The target is a TfoX N-terminal domain-containing protein from Alphaproteobacteria.

Target sequence: MPTKKTVTSTPAEFRRRALACAGAVEGAHMGTADFRVHGKIFATLGSPDPAWGMVKLSAQDQAMRIDAEPAAFKPATGAWGRAGCTLVKLDAVDAVTLESAIRAAWRNVPAKKPPAKKKRS

Starting minibinder sequence: GLSPEEKREIIREALEEVRRLLRKAPKKMPPEKIEELRRKFERAEEKFERLYGERLREEGEEDEEEEDDVDEIMFRMFGIYNQLQRLLQ

A model of the two together, with the target as the first chain:
């Protein structure tokens, strides 16, 4: 691939990789596709516009990815960025990096804790 | 992980940002769409006030459900914010 040696990603590829995560289900909120595990959103697609995905990362992982690949990752604006919402520019991220980011977001969702039982004896 | 106080502050800032955009909106956007977004904002604001506006120190029922509701408010606000930004641009 001469002028296209770097294969970037598409909305369809983002969606496919998000749904490949174990337990992931697709939904929507406010007209934006979202991907959830244990009822919690770990990724969205098409917000702020179709060129972007979003992955919810820990603060440390968010900072590391933005530092390593600032053309592909940036924090969402203001409060949302501080909450870990990290925008992914689909035409600037390759498949390996995209998959890694989506899986990191999926892993970042806390496991459901079993309810505590108060049986002392 | 964010402390409960940090989460409350983040959501309050998100609400303020959406409120700011809604204040701009009536002059430039379809009234039907603006009213829809305003109603969704008001419901999320009402839920935020219920979760944080009074002390919910009744005997324990609100741990994980409150956390899920907080995250849902945050993502709804982001959705409203992005729709408003697209309409204002």
């Amino acid at each position: 691939m001469p002028t296209k040696k770097t294969v970037t990603s598409t909305p369809a590829e983002f969606r496919r990789r998000a749904l490949a995560c174990a337990g992931a289900v697709e939904g929507a909120h406010m007209g934006t596709a979202d991907f959830r595990v244990h009822g919690k959103i770990f990724a969205t697609l098409g917000s702020p516009d179709p060129a972007w995905g979003m992955v919810k990362l820990s603060a440390q992982d968010q900072a590391m990815r933005i530092d390593a690949e600032p053309a592909a990752f940036k924090p969402a604006t203001g409060a949302w960025g501080r909450a870990g919402c990290t925008l992914v520019k689909l035409d600037a991220v390759d498949a390996v990096t995209l998959e890694s980011a989506i899986r990191a977001a999926w892993r970042n969702v806390p496991a459901k804790k079993p309810p505590a039982k108060k049986k002392r004896s | 992980g964010l402390s409960p106080e940090e989460k409350r502050e983040i959501i309050r800032e998100a609400l303020e940002e959406v409120r700011r955009l809604l204040r701009k909106a009536p002059k430039k956007m379809p009234p039907e769409k603006i009213e829809e977004l305003r109603r969704k904002f008001e419901r999320a604001e009402e839920k935020f006030e219920r979760l944080y506006g009074e002390r919910l120190r009744e005997e324990g029922e609100e741990d994980e459900e409150e956390e899920d509701d907080v995250d849902e408010i945050m993502f709804r606000m982001f959705g409203i914010y992005n729709q408003l930004q697209r309409l204002l641009q």

All structures and outcomes described here are computed predictions, and real binding may differ.

## Candidate 1: M77R

Met77, on the binder's third helix, rested against target Trp80. Replacing it with arginine greatly reduced predicted binding. The binder could no longer be placed reliably, possibly because a charged group suited this hydrophobic contact poorly. The starting design remained the parent sequence.

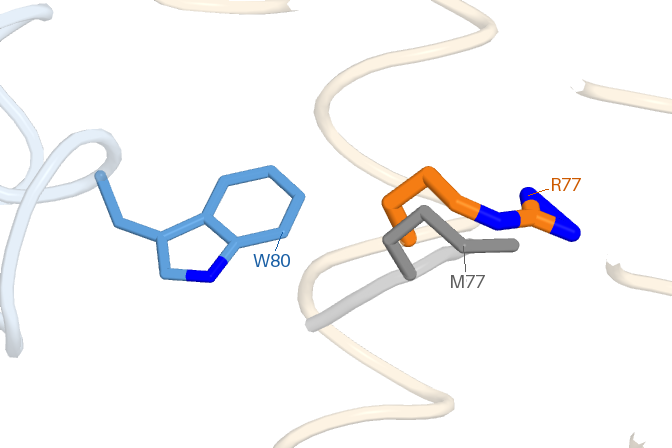
M77R beside target Trp80, with the old side chain gray, the new one orange and target residues blue. Only one of the repeated predictions is pictured each time, with dashes for its possible hydrogen bonds; some don't hold up in repeat predictions, and the text doesn't count them.

## Candidate 2: F78E

F78E put an acid in place of a helix 3 ring that touched target Ala76 and Trp80. Predicted binding was essentially unchanged, and the mutation was not kept. Glutamate still reached Trp80, suggesting that the ring was dispensable in this parent sequence.

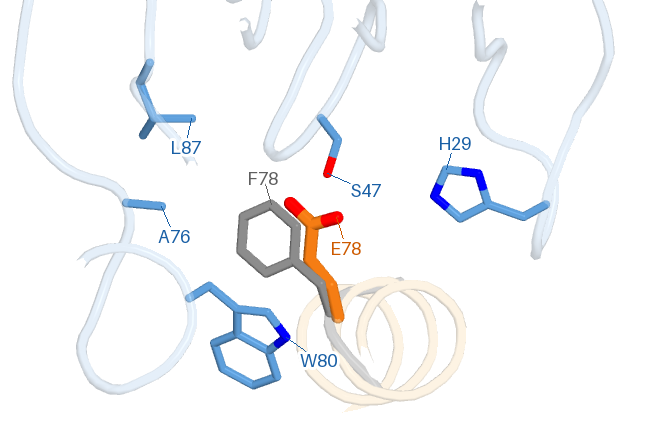
F78E among target Ser47, Ala76, Trp80 and Leu87.

## Candidate 3: Y81E

Binder Tyr81, which lay against target Thr77 and Trp80, became glutamate. Predicted binding fell sharply. Glu81 hydrogen-bonded to Trp80, but the ring's packing disappeared, as did binder Met74's backbone hydrogen bond to that tryptophan. A polar contact apparently could not replace a broad aromatic surface.

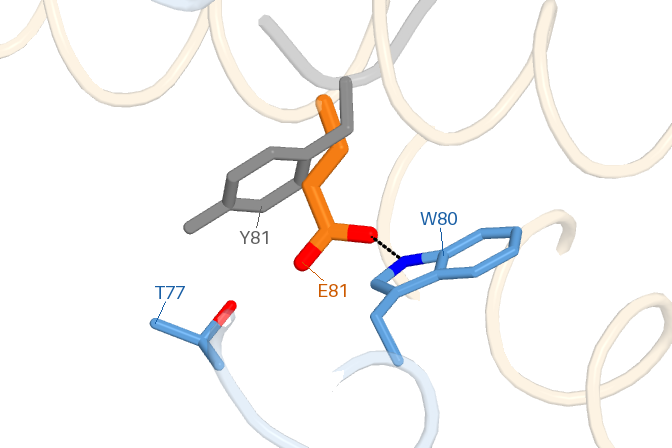
Y81E beside target Thr77 and Trp80.

## Candidate 4: F78P

Binder Phe78, the neighbor of target Ala76 and Trp80, was next changed to proline. The result was a large reduction in predicted binding, with no dependable binding arrangement. Since glutamate had been tolerated, the likely cause was proline distorting the helix here.

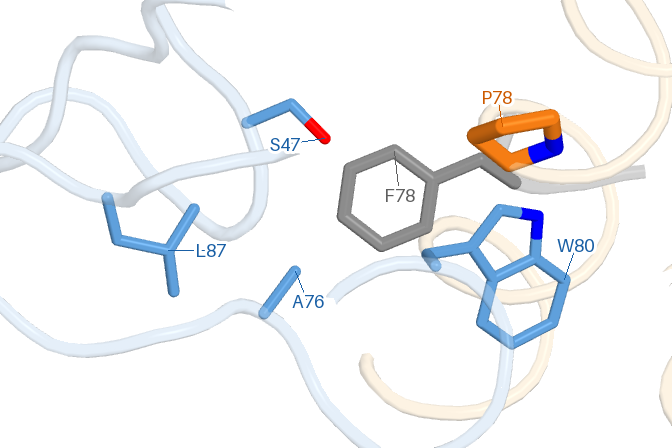
F78P, overlaid on the earlier design's pose, near target Ser47, Ala76, Trp80 and Leu87.

## Candidate 5: E17M

Glu17, on binder helix 1, had no consistent contact with the target. With methionine there, predicted binding improved, and E17M entered the parent sequence. Met17 reached target Thr77, Gly78 and Trp80, while binder Glu13 gained contact with target Ala79. The flexible, nonpolar chain probably extended the packing around the tryptophan.

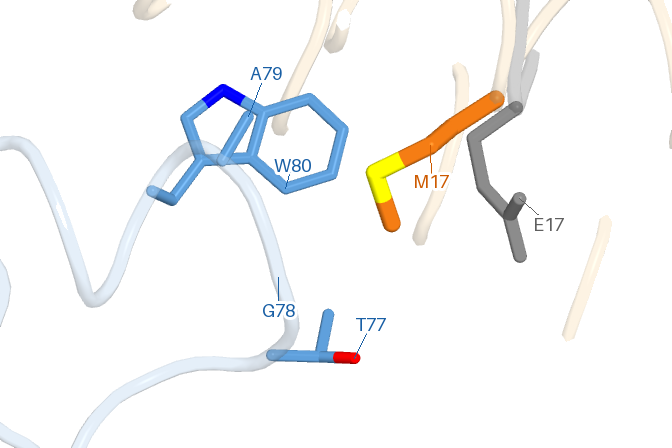
E17M beside target Thr77, Gly78, Ala79 and Trp80.

## Candidate 6: F75R

F75R replaced a helix 3 ring nestled among target His29, Ile41, Met54, Lys56 and Cys85. Predicted binding was greatly reduced. Arginine retained only His29 and Ile41, and binder Glu72 lost its salt bridge to target Arg36. This largely nonpolar pocket seemed ill suited to a charge.

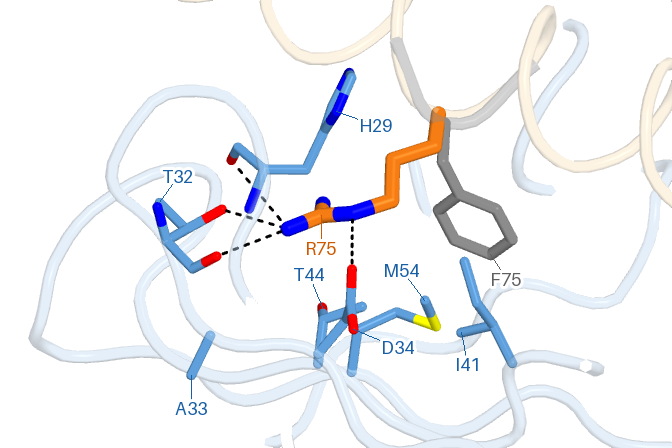
F75R among target His29, Ile41, Thr44 and Met54.

## Candidate 7: M17I+E72D

This pair changed binder Met17, which touched target Thr77, Gly78 and Trp80, and binder Glu72, which paired with target Arg36. Together they reduced predicted binding. Ile17 reached only Trp80, and Asp72 lost the salt bridge. Both replacements have less reach, so either could have been responsible.

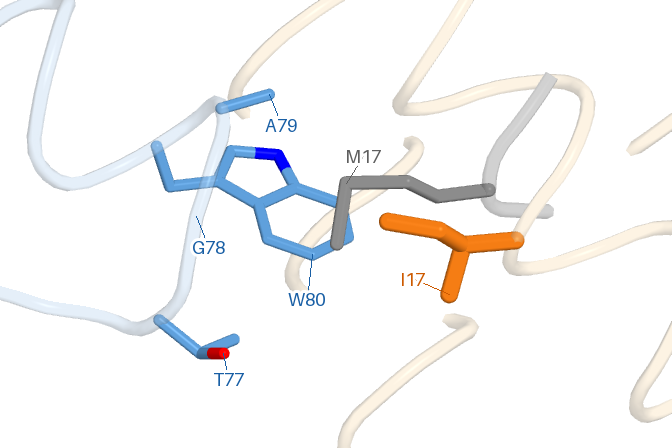
M17I beside target Thr77, Gly78, Ala79 and Trp80.

## Candidate 8: D71N+G79Y

On binder helix 3, Asp71 formed a salt bridge with target Lys40, and Gly79 only grazed target Met30. Changing them to asparagine and tyrosine improved predicted binding, and both mutations joined E17M in the parent sequence.

Asn71 lay against target Lys40 and Ile41 and hydrogen-bonded to the Ile41 backbone, while Tyr79 settled against Met30. Binder Phe78 also gained contact with target Ser47 and Pro48. The amide, which can donate a hydrogen bond, and the added ring could each have helped, but their effects were not separated.

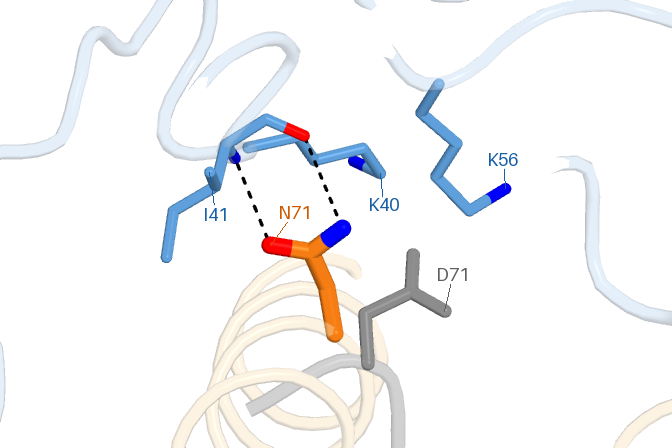
D71N near target Lys40, Ile41 and Lys56.

## Candidate 9: P30A+I80T

Pro30, in a binder loop without lasting target contacts, became alanine, while binder Ile80, which touched target Met30, became threonine. Predicted binding was reduced. Thr80 hardly reached Met30, and binder Asn71 lost its hold on target Ile41. Poorer hydrophobic packing or a looser loop could explain this.

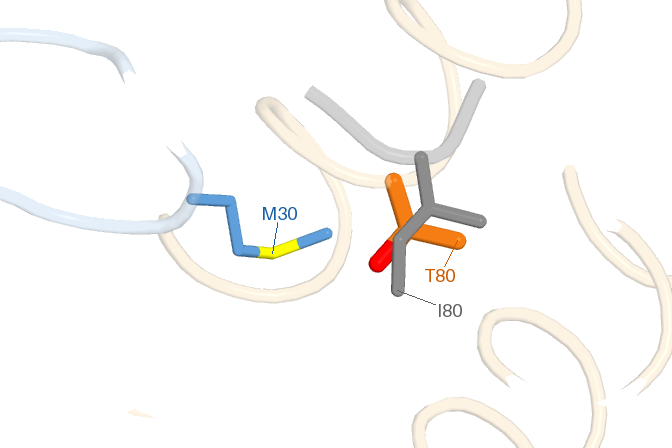
I80T beside target Met30.

## Candidate 10: E13T+F75S

Binder Glu13 touched target Ala79 and paired with target Arg82, while binder Phe75 filled the pocket around target Ile41 and Met54. With threonine and serine in their places, predicted binding dropped steeply and no reliable complex emerged. An emptied pocket was a plausible cause, though removing the salt bridge may have contributed.

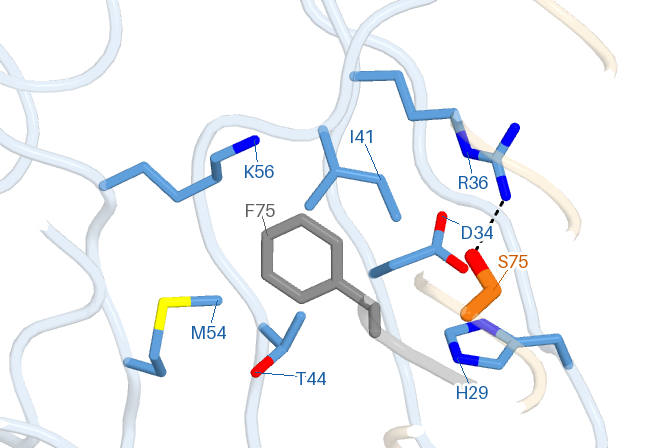
F75S among target His29, Ile41, Thr44, Met54 and Lys56.

## Candidate 11: M77L+Y81F

Both mutations altered binder residues flanking target Trp80, with Tyr81 also touching target Thr77. Predicted binding declined. Leucine and phenylalanine kept those partners, so the direct contacts did not explain the loss. Packing may have shifted, since binder Phe75 parted from target His29, and binder Phe78 from target Pro48.

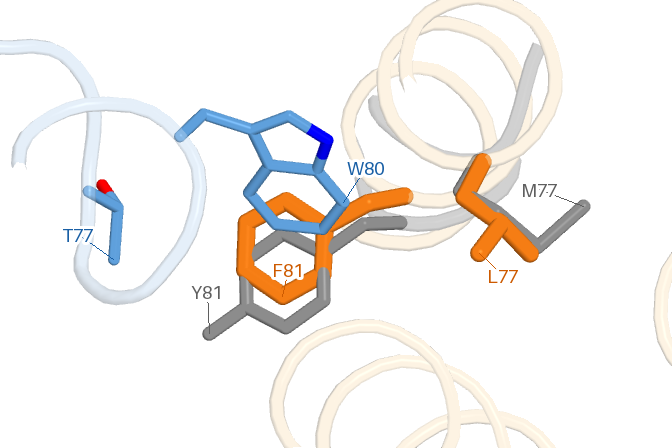
M77L+Y81F beside target Thr77 and Trp80.

## Candidate 12: Y79P+I80T

Binder Tyr79 and Ile80, both leaning on target Met30, became proline and threonine. Predicted binding was much reduced, and the binder's placement became uncertain. Changing both neighbors may have undermined the packing around Met30, although this candidate could not apportion the blame.

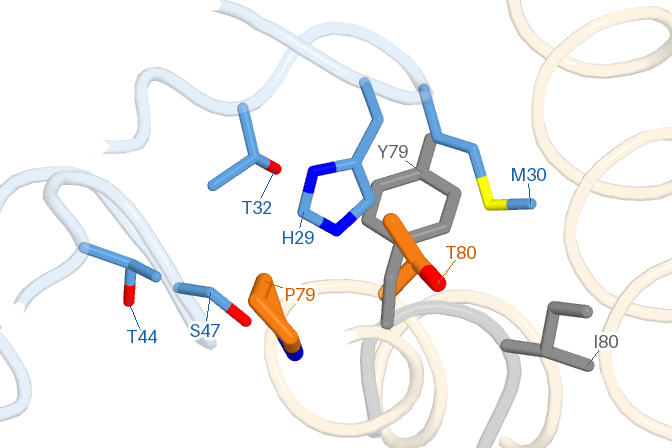
Y79P+I80T near target His29, Met30 and Thr32.

## Candidate 13: M74F

Binder Met74 touched target Ala79 and Trp80 and hydrogen-bonded to the latter through its backbone. Phenylalanine here reduced predicted binding. It kept those interactions and added target Ala83, but binder Ile10, Asp68 and Asn71 each lost some packing. The rigid ring may have nudged the binder out of its fit.

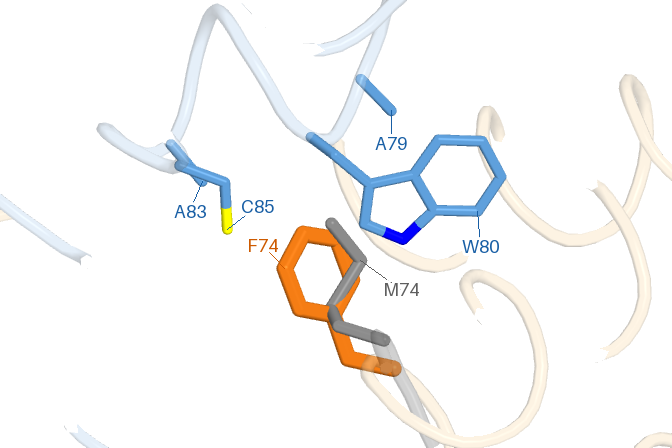
M74F among target Ala79, Trp80, Ala83 and Cys85.

## Candidate 14: Y79P

Y79P, now alone, removed the binder ring resting on target Met30. Predicted binding stayed about the same, and the parent sequence kept tyrosine. Pro79 touched target His29 and Met30, perhaps compensating for the ring. The loss with Y79P+I80T therefore pointed to I80T, alone or in combination.

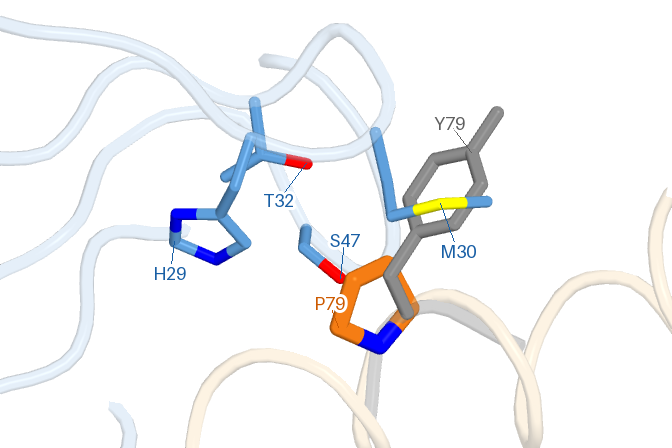
Y79P near target His29, Met30, Thr32 and Ser47.

## Candidate 15: L21A

Leu21, on binder helix 1, made no regular target contact. Trimming it to alanine reduced predicted binding. Ala21 made none either, though binder Phe78 lost contact with target Pro48. The effect was presumably indirect, with leucine perhaps supporting the binder's own helices.

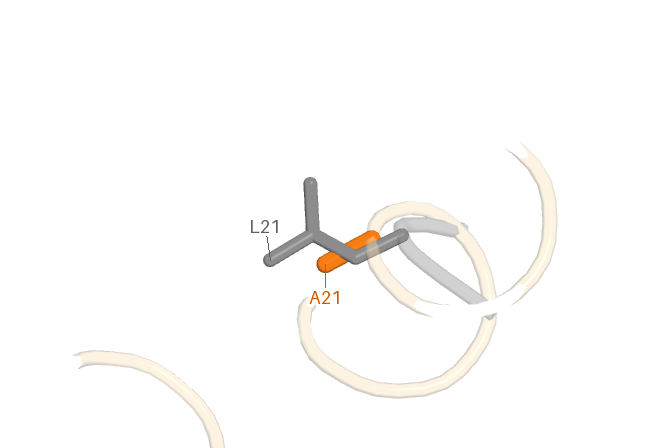
L21A, with no target residue close enough to be drawn.

## Candidate 16: M74I+M77W

These mutations replaced the helix 3 methionines bordering target Trp80, of which Met74 also touched target Ala79. A large reduction in predicted binding followed. Ile74 kept only the backbone hydrogen bond, and Trp77 merely brushed Trp80. Branched or bulky side chains probably conformed to this surface less readily than methionine.

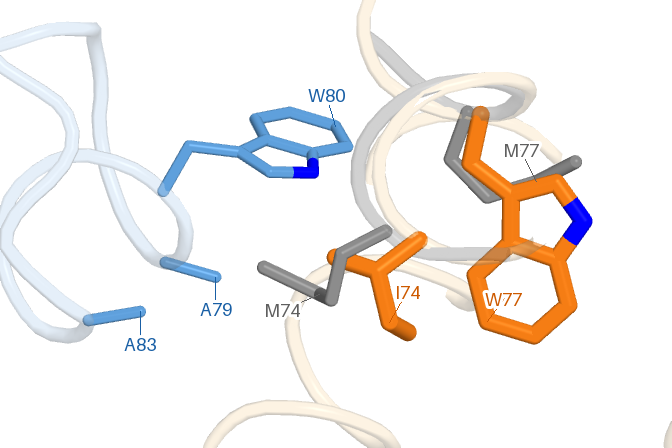
M74I+M77W beside target Ala79, Trp80 and Ala83.

## Candidate 17: E61V+E72D

Glu61, in a binder loop, had no stable target partner, whereas binder Glu72 engaged target Arg36 and Ile41. With valine and aspartate substituted, predicted binding was reduced. Asp72 kept the salt bridge this time but lost Ile41. Glutamate's extra length may matter, although E72D was never tested alone.

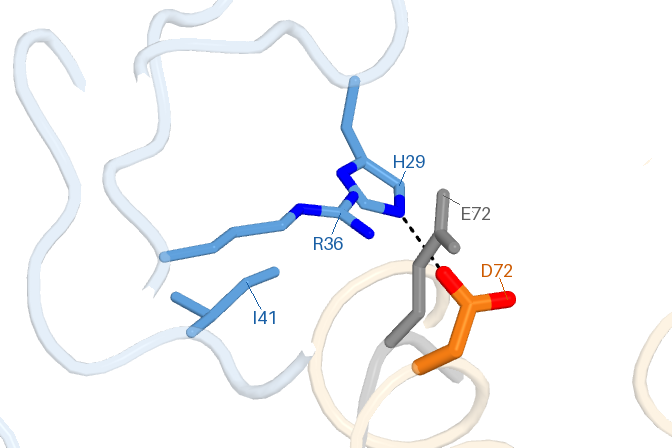
E72D near target His29, Arg36 and Ile41.

## Candidate 18: F75M+M77A

The binder's pocket-filling Phe75 became methionine, and its Met77, beside target Trp80, became alanine. This lowered predicted binding. Ala77 still touched Trp80, but Met75 reached only target Ile41 and Met54, losing His29, Thr44, Lys56 and Cys85. Less hydrophobic bulk at either site could account for the result.

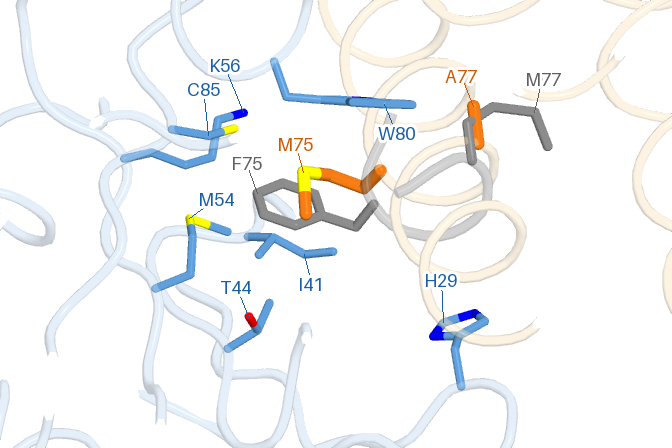
F75M+M77A among target His29, Ile41, Met54, Trp80 and Cys85.

## Candidate 19: E13D+R86Q

Binder Glu13, which contacted target Ala79 and Arg82, became aspartate, and binder Arg86, hydrogen-bonded to the backbone of target Pro48, became glutamine. Predicted binding was effectively unchanged, and neither mutation was adopted. Asp13 preserved the Arg82 salt bridge, while Gln86 lost its contact, suggesting that the hydrogen bond contributed little.

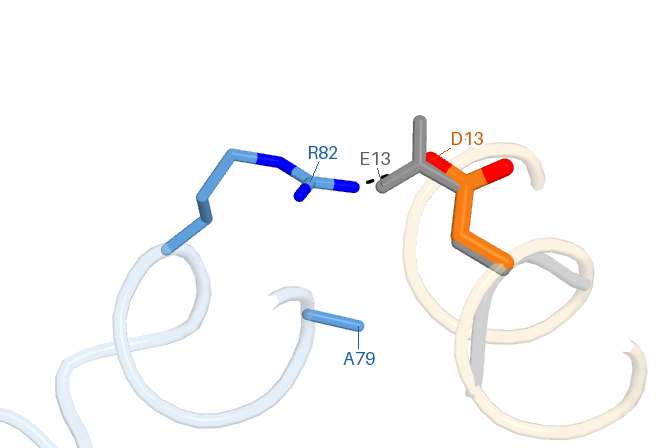
E13D beside target Ala79 and Arg82.

## What the predictions favor

The best design was candidate 8, carrying E17M+D71N+G79Y, with predicted binding greatly improved over the start and a confidently modelled interface.

Final sequence: GLSPEEKREIIREALEMVRRLLRKAPKKMPPEKIEELRRKFERAEEKFERLYGERLREEGEEDEEEEDDVNEIMFRMFYIYNQLQRLLQ

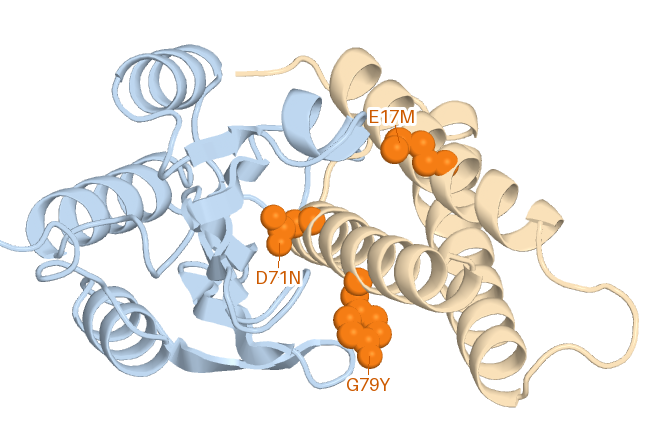
The final complex, with the target pale blue, the binder pale orange and the side chains changed from the start as orange spheres.

The predictions favor a binder that surrounds target Trp80 with flexible, nonpolar side chains and an aromatic ring: methionine at positions 17, 74 and 77, and tyrosine at 81. They also favor phenylalanine at binder position 75, filling the pocket around target Ile41 and Met54, and probably a hydrophobic residue at 80, against target Met30.

Around this core, the preferred design placed its Asn71 at the backbone of target Ile41, its Glu72 opposite target Arg36, and an acid at position 13 opposite target Arg82. Binder positions 78, 79 and 86 each tolerated a substitution.

The predictions argue against charges at binder positions 75, 77 and 81, proline at 78, and bulky or branched replacements for the methionines. They also favor keeping binder Leu21, which mattered even without a consistent target contact.